# Side-chain replacements in a minibinder for an acyl carrier protein

The target is an acyl carrier protein from Thermotogota.

Target sequence: MTKNEVFGQIKKIIVEKFNLEEEEIKLGSSFVEDLGADSLDLVDLVMALEDEFGIKIEENDTDTLKCIEDVVNFIYEKLGGAADEEDVTEDVDEDSDEKVNADELDE

Starting binder sequence: SPMRRALRRLYNKVMGLIRRALRRGGPVPLFMVEAIMDAVAELARKGGITREQFEEVRRLFGEAVKKSSEETKRVFRERMAEAERLL

The predicted pose of the binder on its target:
Amino acid sequence: MTKNEVFGQIKKIIVEKFNLEEEEIKLGSSFVEDLGADSLDLVDLVMALEDEFGIKIEENDTDTLKCIEDVVNFIYEKLGGAADEEDVTEDVDEDSDEKVNADELDE
Amino acid sequence: SPMRRALRRLYNKVMGLIRRALRRGGPVPLFMVEAIMDAVAELARKGGITREQFEEVRRLFGEAVKKSSEETKRVFRERMAEAERLL
Repeated sequence: MTKNEVFGQIKKIIVEKFNLEEEEIKLGSSFVEDLGADSLDLVDLVMALEDEFGIKIEENDTDTLKCIEDVVNFIYEKLGGAADEEDVTEDVDEDSDEKVNADELDE
Repeated sequence: SPMRRALRRLYNKVMGLIRRALRRGGPVPLFMVEAIMDAVAELARKGGITREQFEEVRRLFGEAVKKSSEETKRVFRERMAEAERLL
């Protein structure tokens, strides 16, 4: 999956969980300050992301997950996206996606 | 009352997250334990959780954190004890 595809999927989850409009959701949006999440909302979001992408978020990952871009980058790395092209960028909108476009495996 | 409805919603959210933590498998991270236990303490403080419900939290979330680090399990036990004193 590309970072843009990851972002798209995360955005859908956030729209549903936080009852927001897609236009309100930017890569720089802070979960707490911009999206109004409390700590339980963040747990719920993290677990939903784990289910969607088939990953686990470990204890030492969480201090760096403050905005949507942090989560996009984290999930992208967990899915092995760093191997899809040489340019693994932080604010990626259009990566070459030679792999991973494969599907997500599950829930 | 608005307070009672809010406490019921909080309890339901807490239990839903605990059950998802069980399904998650593997180590439950510290931030999840902290956030969930903060909510349990609020429920206990405000009368939003019965002793029977509190013991269910202990049982289910205790099972969920079994694979967590020793620090995380210690925090869980400490937060459970703190919340229990508020019942």

All structures and binding effects described here come from computational prediction, not from laboratory measurement.

## The binder's first two helices

What does L30V do in the binder's second helix? Predicted binding is unchanged, so the starting sequence remains the working design. Leu30 only grazes the target's Glu59, and valine makes no lasting contact, which suggests that little depends on this side chain.

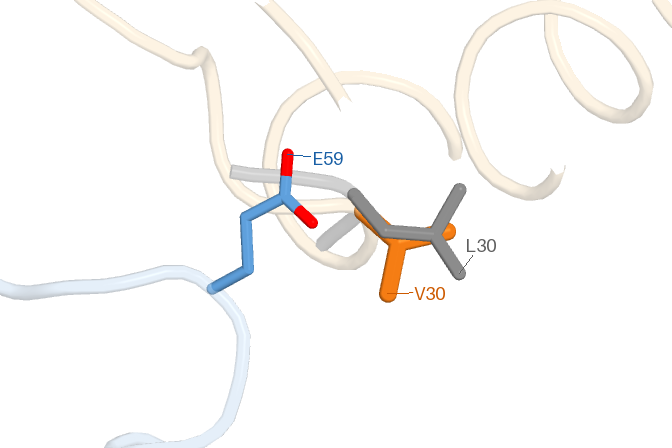
L30V beside the target's Glu59, with the old side chain gray, the new one orange and target residues blue. The close-ups each come from a single predicted structure, whose polar contacts are dashed; a bond that most other predictions lack is treated as absent in the text.

How does L10S, in the first helix, compare? This candidate ranks about level with the working design and is set aside. Serine gives up the faint contact that Leu10 has with the target's Leu40, apparently too marginal to matter.

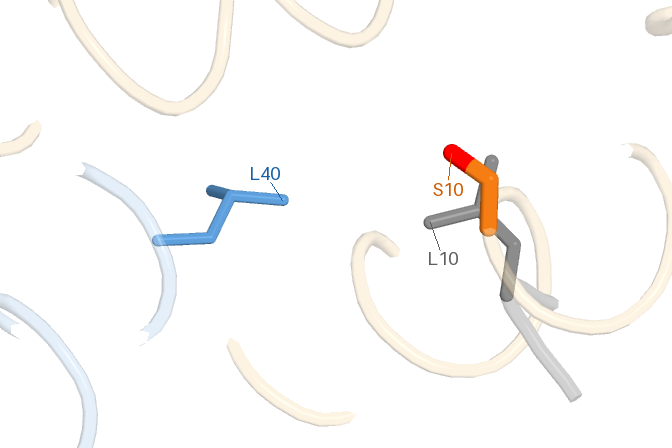
L10S with the target's Leu40.

What follows from L17F, further along the same helix? Predicted binding is reduced, and leucine stays. Leu17 rests against the target's Leu40, Val43 and Asp44, whereas phenylalanine keeps Val43, reaches Met47 and loses the other two. The rigid ring probably fits this surface less well, and new salt bridges from binder Lys13 to target Asp38 and binder Arg24 to target Asp51 do not compensate.

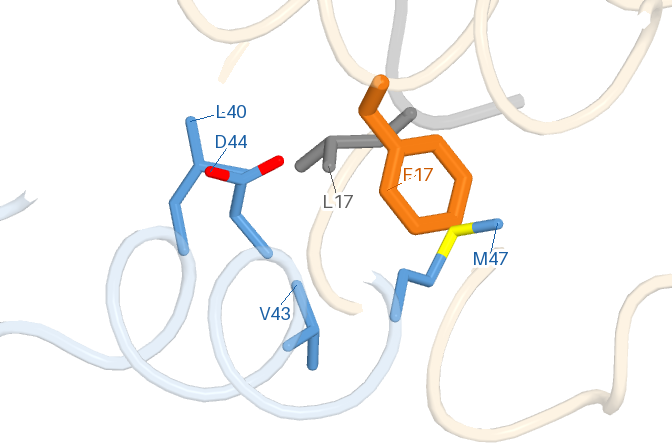
L17F with the target's Leu40, Val43, Asp44 and Met47.

## Facing the target's Val46 and Glu50

What happens with F31L in the binder's second helix? The replacement is predicted to destabilize the complex greatly and is dropped. Phe31 lies against the target's Val43, Val46 and Thr62. Leucine keeps Thr62 and gains contact with Glu59, including a backbone hydrogen bond, but leaves both valines. Covering that nonpolar patch seems to take more than a hydrophobic side chain of any shape.

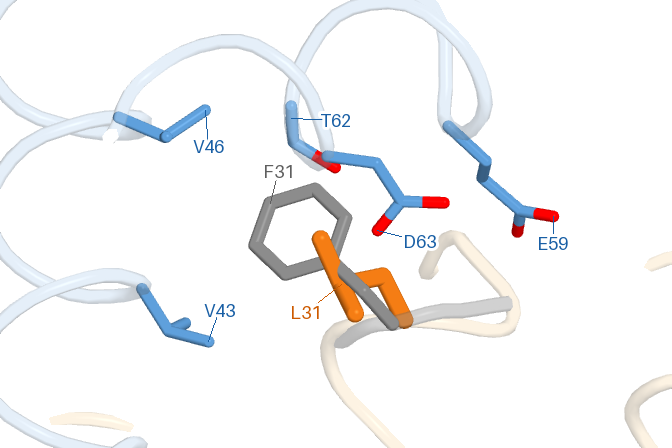
F31L with the target's Val43, Val46, Glu59, Thr62 and Asp63.

How does the binder fare with R24H in its first helix? It ranks far worse, so arginine is retained. Arg24 lies along the target's Glu50, forms a salt bridge with it and hydrogen bonds to the backbone of Ile57. The shorter, mostly neutral histidine still touches Glu50 and hydrogen bonds to it, but loses the salt bridge and the Ile57 link. Those losses may contribute, though they need not be the whole explanation.

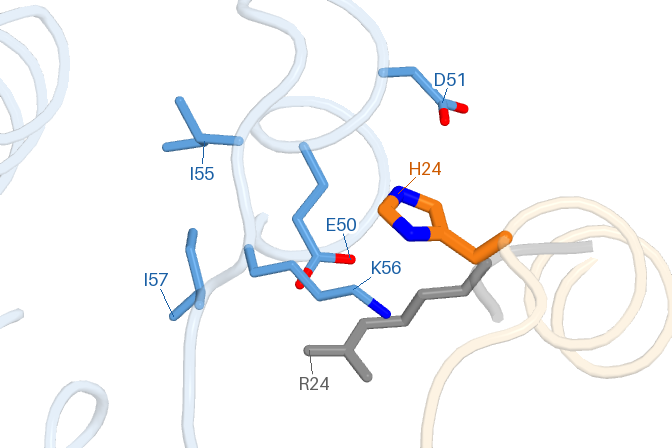
R24H with the target's Glu50, Asp51, Ile55, Lys56 and Ile57.

What is the effect of F31H, which swaps one ring for another? Predicted binding is reduced, and the candidate is discarded. Histidine meets the target's Glu59 in place of Val43, Val46 and Thr62, and the salt bridge between binder Arg20 and target Asp44 also disappears. A smaller, polar ring is likely a poor match for the valines.

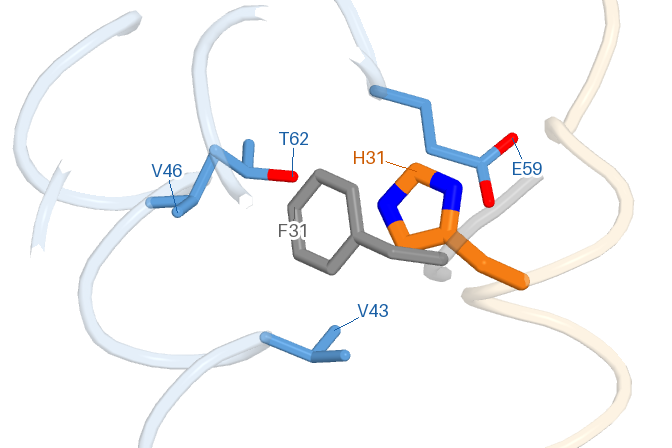
F31H with the target's Val43, Val46, Glu59 and Thr62.

Where does the charge reversal R24D rank? It falls far below the working design and is not kept. Arginine's bonds to the target's Glu50 and Ile57 are gone, and aspartate puts a negative charge close to Glu50. Repulsion between the two carboxylates is a plausible cause.

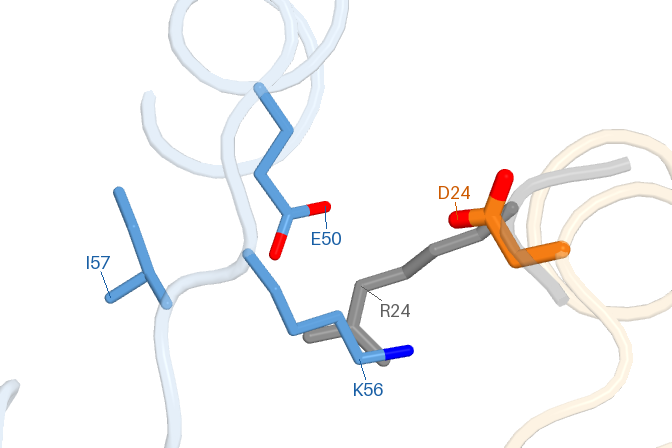
R24D with the target's Glu50, Lys56 and Ile57.

## The start of the second helix

What does an aromatic side chain do in L30Y? Predicted binding stays about the same, and leucine remains. Like leucine, tyrosine merely brushes the target's Glu59, so its added bulk finds little to cover.

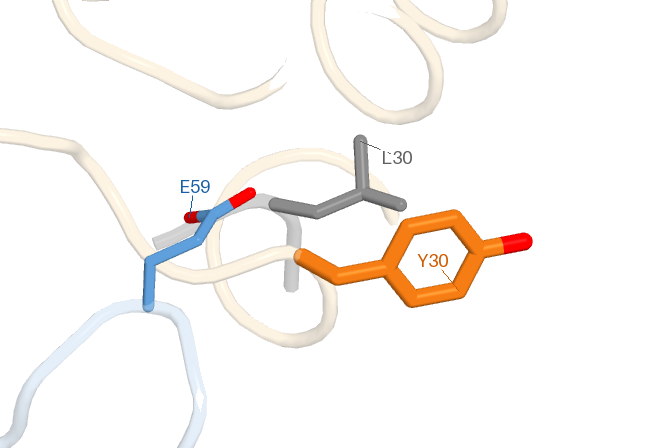
L30Y with the target's Glu59.

And what of a positive charge there, with L30K? The candidate ranks neither better nor worse and is left behind. Lysine sits more closely against the target's Glu59 than leucine does, and a backbone hydrogen bond appears. No salt bridge forms, a reminder that neighboring opposite charges do not always pair.

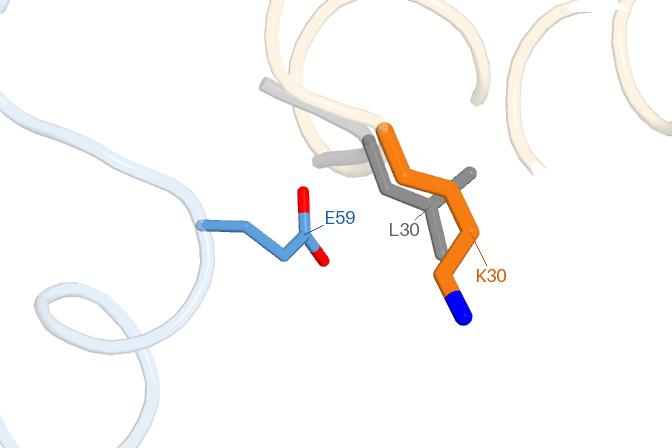
L30K with the target's Glu59.

## Along the target's Ser39 to Val46

How does K13Y play out in the binder's first helix? Predicted binding is improved, and Tyr13 enters the working design. Lys13 touches the target's Leu40 and forms a salt bridge with Asp41. Tyrosine keeps Leu40, also lies against Asp44, and hydrogen bonds to both aspartates. A ring bearing a hydroxyl appears to suit this mix of nonpolar and acidic surface well enough to outweigh the lost charge pair.

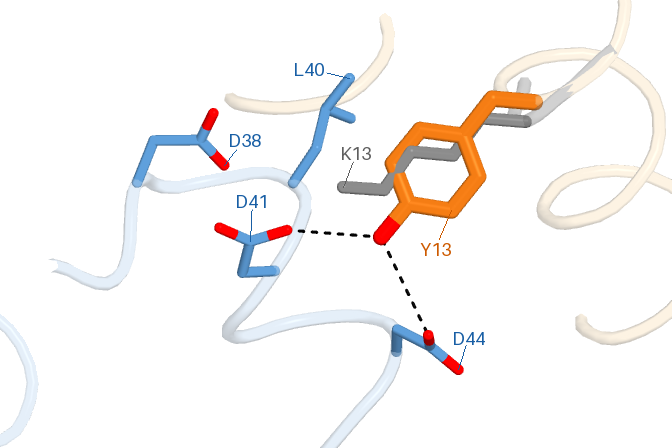
K13Y with the target's Asp38, Leu40, Asp41 and Asp44.

What comes of A35S in the second helix? Predicted binding is unchanged, so alanine stays. Both residues sit against the target's Ser39. Serine is only a little larger and seems to fit the same space, with no hydrogen bond to the target to show for its hydroxyl.

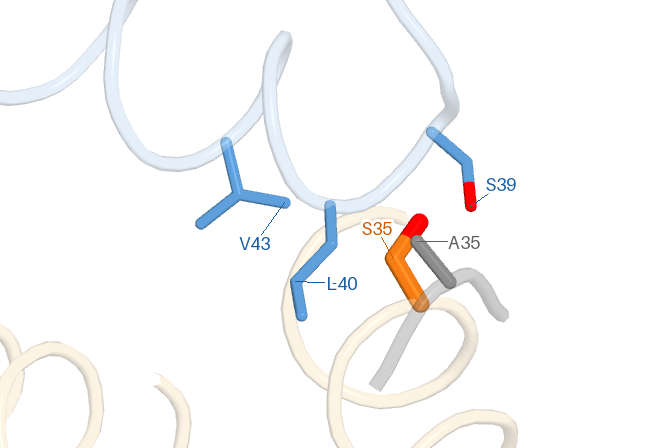
A35S with the target's Ser39, Leu40 and Val43.

How does the branched side chain of F31I perform? It ranks worse than the working design and is rejected. Isoleucine holds on to the target's Thr62 alone, and binder Leu17 also loses touch with Val43. Like leucine and histidine, it misses both target valines, strengthening the inference that phenylalanine's reach across them matters.

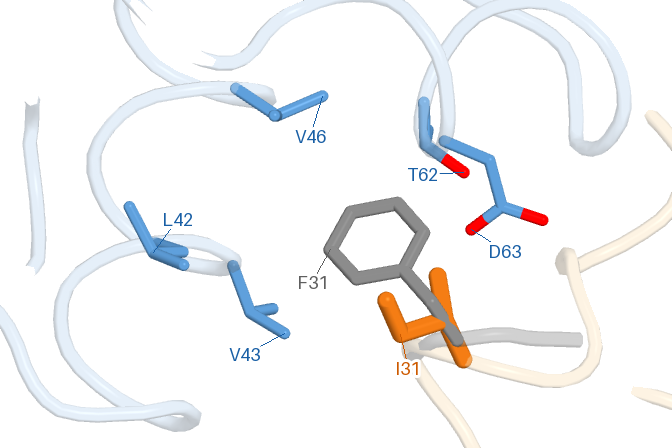
F31I with the target's Leu42, Val43, Val46, Thr62 and Asp63.

## The binder's loop and the flanking helices

What does P29L do in the loop between the binder's first two helices? It is predicted to stabilize the complex and joins Tyr13 in the working design. Pro29 touches only the target's Glu59, while leucine extends along Ile57, Glu58 and Glu59. Broader coverage of this target loop probably explains the gain, even though binder Met32 loses contact with target Met47.

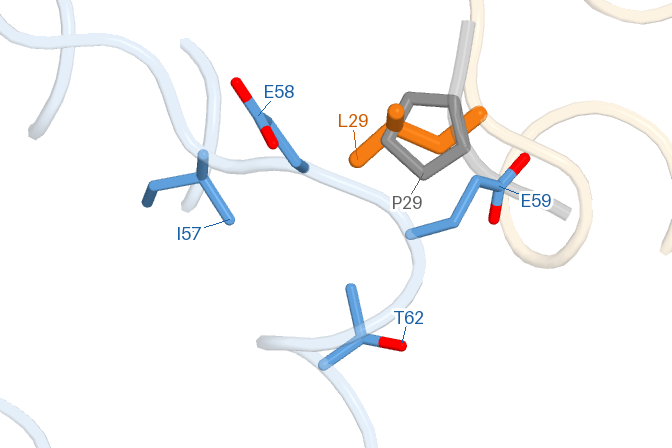
P29L with the target's Ile57, Glu58, Glu59 and Thr62.

What is the result of A35L in the second helix? Predicted binding is sharply reduced, and Ala35 is kept. Leucine retains alanine's contact with the target's Ser39 and adds Val43, so the contacts alone do not explain the drop. Since serine is tolerated, a reasonable inference is that this spot has room only for a small residue.

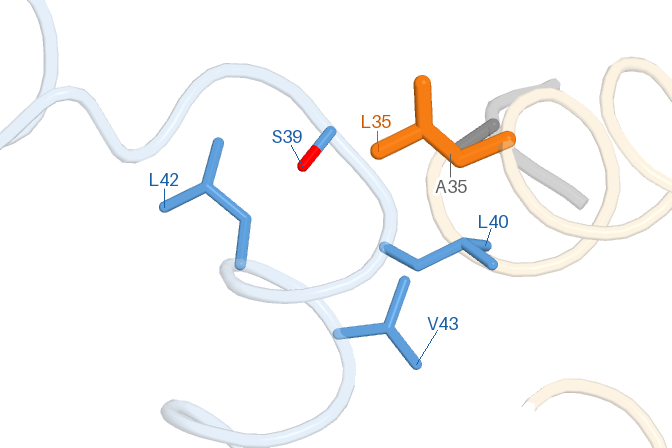
A35L with the target's Ser39, Leu40, Leu42 and Val43.

How does R24P affect the first helix's grip? Predicted binding is essentially unchanged, and the working design keeps arginine. At this stage Arg24 touches the target's Met47 and Glu50, hydrogen bonding to the backbone of the former and forming a salt bridge with the latter. Proline makes no persistent target contact, although binder Met32 regains Met47.

The contacts do not explain why proline is tolerated when histidine and aspartate are so costly. Those two candidates lack Tyr13 and Leu29, so the background may matter, but the salt bridge cannot be called essential.

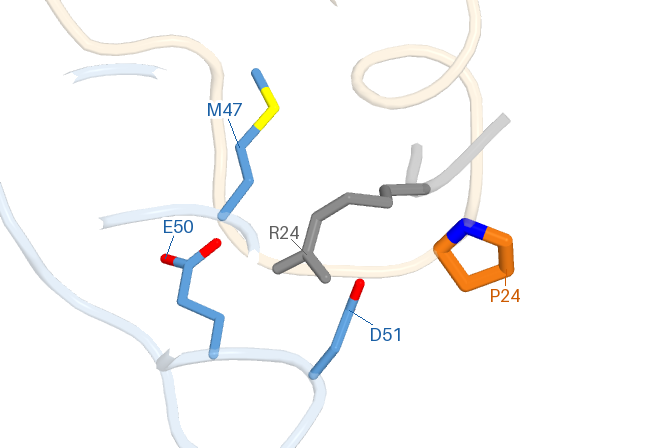
R24P with the target's Met47, Glu50 and Asp51.

What happens when I36S is made in the second helix? The candidate ranks far worse and is dropped. Ile36 only skims the target's Leu40 and Val43, yet with serine the prediction cannot place the binder reliably, leaving the new contacts uncertain. Isoleucine may support the binder's own helix packing, though that is conjecture.

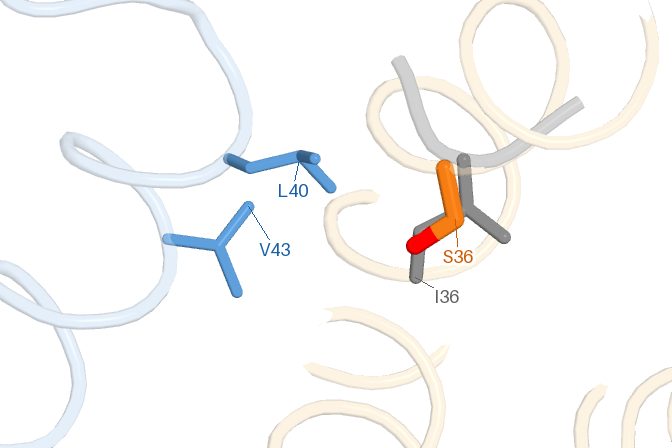
I36S with the target's Leu40 and Val43.

How does a negative charge fare in L30E? It ranks about the same, and Leu30 stays. In the working design, Leu30 now makes a backbone hydrogen bond with the target's Glu59, and glutamate preserves it. Such a bond needs no particular side chain, consistent with the indifference to valine, tyrosine and lysine here.

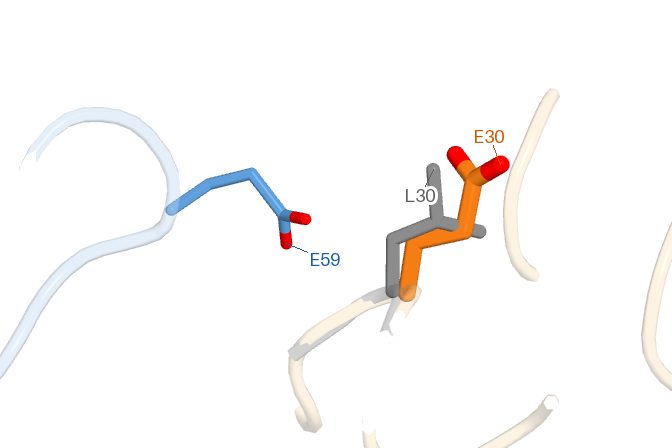
L30E with the target's Glu59.

What does A21M bring about in the first helix? Predicted binding is improved, and the replacement is adopted. Ala21 hardly reaches the target's Met47, whereas methionine settles against it, probably filling spare room with a flexible, nonpolar chain. Binder Phe31 also gains a backbone hydrogen bond to target Glu59, while binder Leu17 and Arg24 lose their close packing with target Val43 and Glu50, respectively.

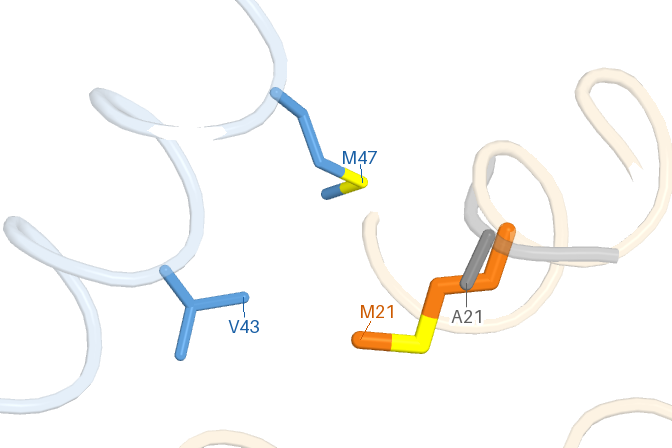
A21M with the target's Val43 and Met47.

## The interface as a whole

The best design carries K13Y, P29L and A21M. It ranks far better than the starting binder, and its interface is predicted with confidence.

Final binder sequence: SPMRRALRRLYNYVMGLIRRMLRRGGPVLLFMVEAIMDAVAELARKGGITREQFEEVRRLFGEAVKKSSEETKRVFRERMAEAERLL

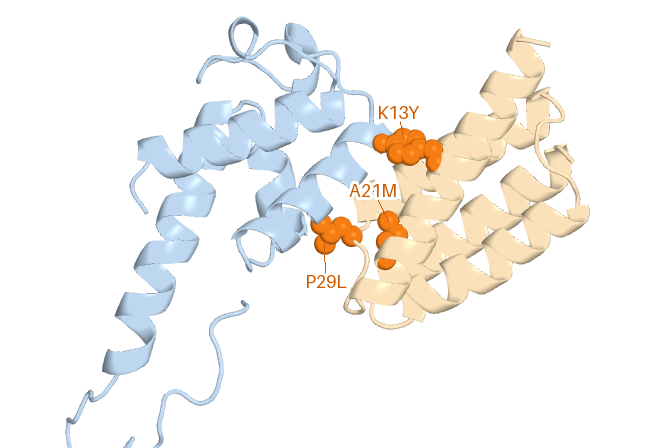
The final complex, with the target pale blue, the binder pale orange and side chains that differ from the start shown as orange spheres.

The predictions favor a binder that covers the target's nonpolar helical surface with well-fitted side chains. Binder Phe31, spanning the target's Leu42, Val43, Val46 and Thr62, outranks every alternative tried. Leucine is preferred to phenylalanine at binder position 17, where it meets the target's Leu40, Asp44 and Met47. Methionine at binder position 21 adds coverage of Met47, and leucine at 29 follows the target loop at Glu58 and Glu59. Binder Met32 and Ala39 also touch the target's nonpolar surface but are untested.

Around the acidic edge, the predictions favor tyrosine at binder position 13, covering the target's Leu40 and hydrogen bonding to Asp41. Binder Arg20, also untested, pairs with the target's Asp44 and Asp51 despite lying near its Lys17. Binder Arg24 pairs with the target's Glu50 and Asp51, although proline is tolerated in its place.

On the binder, the predictions argue against histidine or aspartate at position 24, smaller side chains at 31, bulk at 35 opposite the target's Ser39, and serine in place of Ile36. Position 30 accepts varied chemistry and position 10 accepts serine, but neither offers a predicted gain.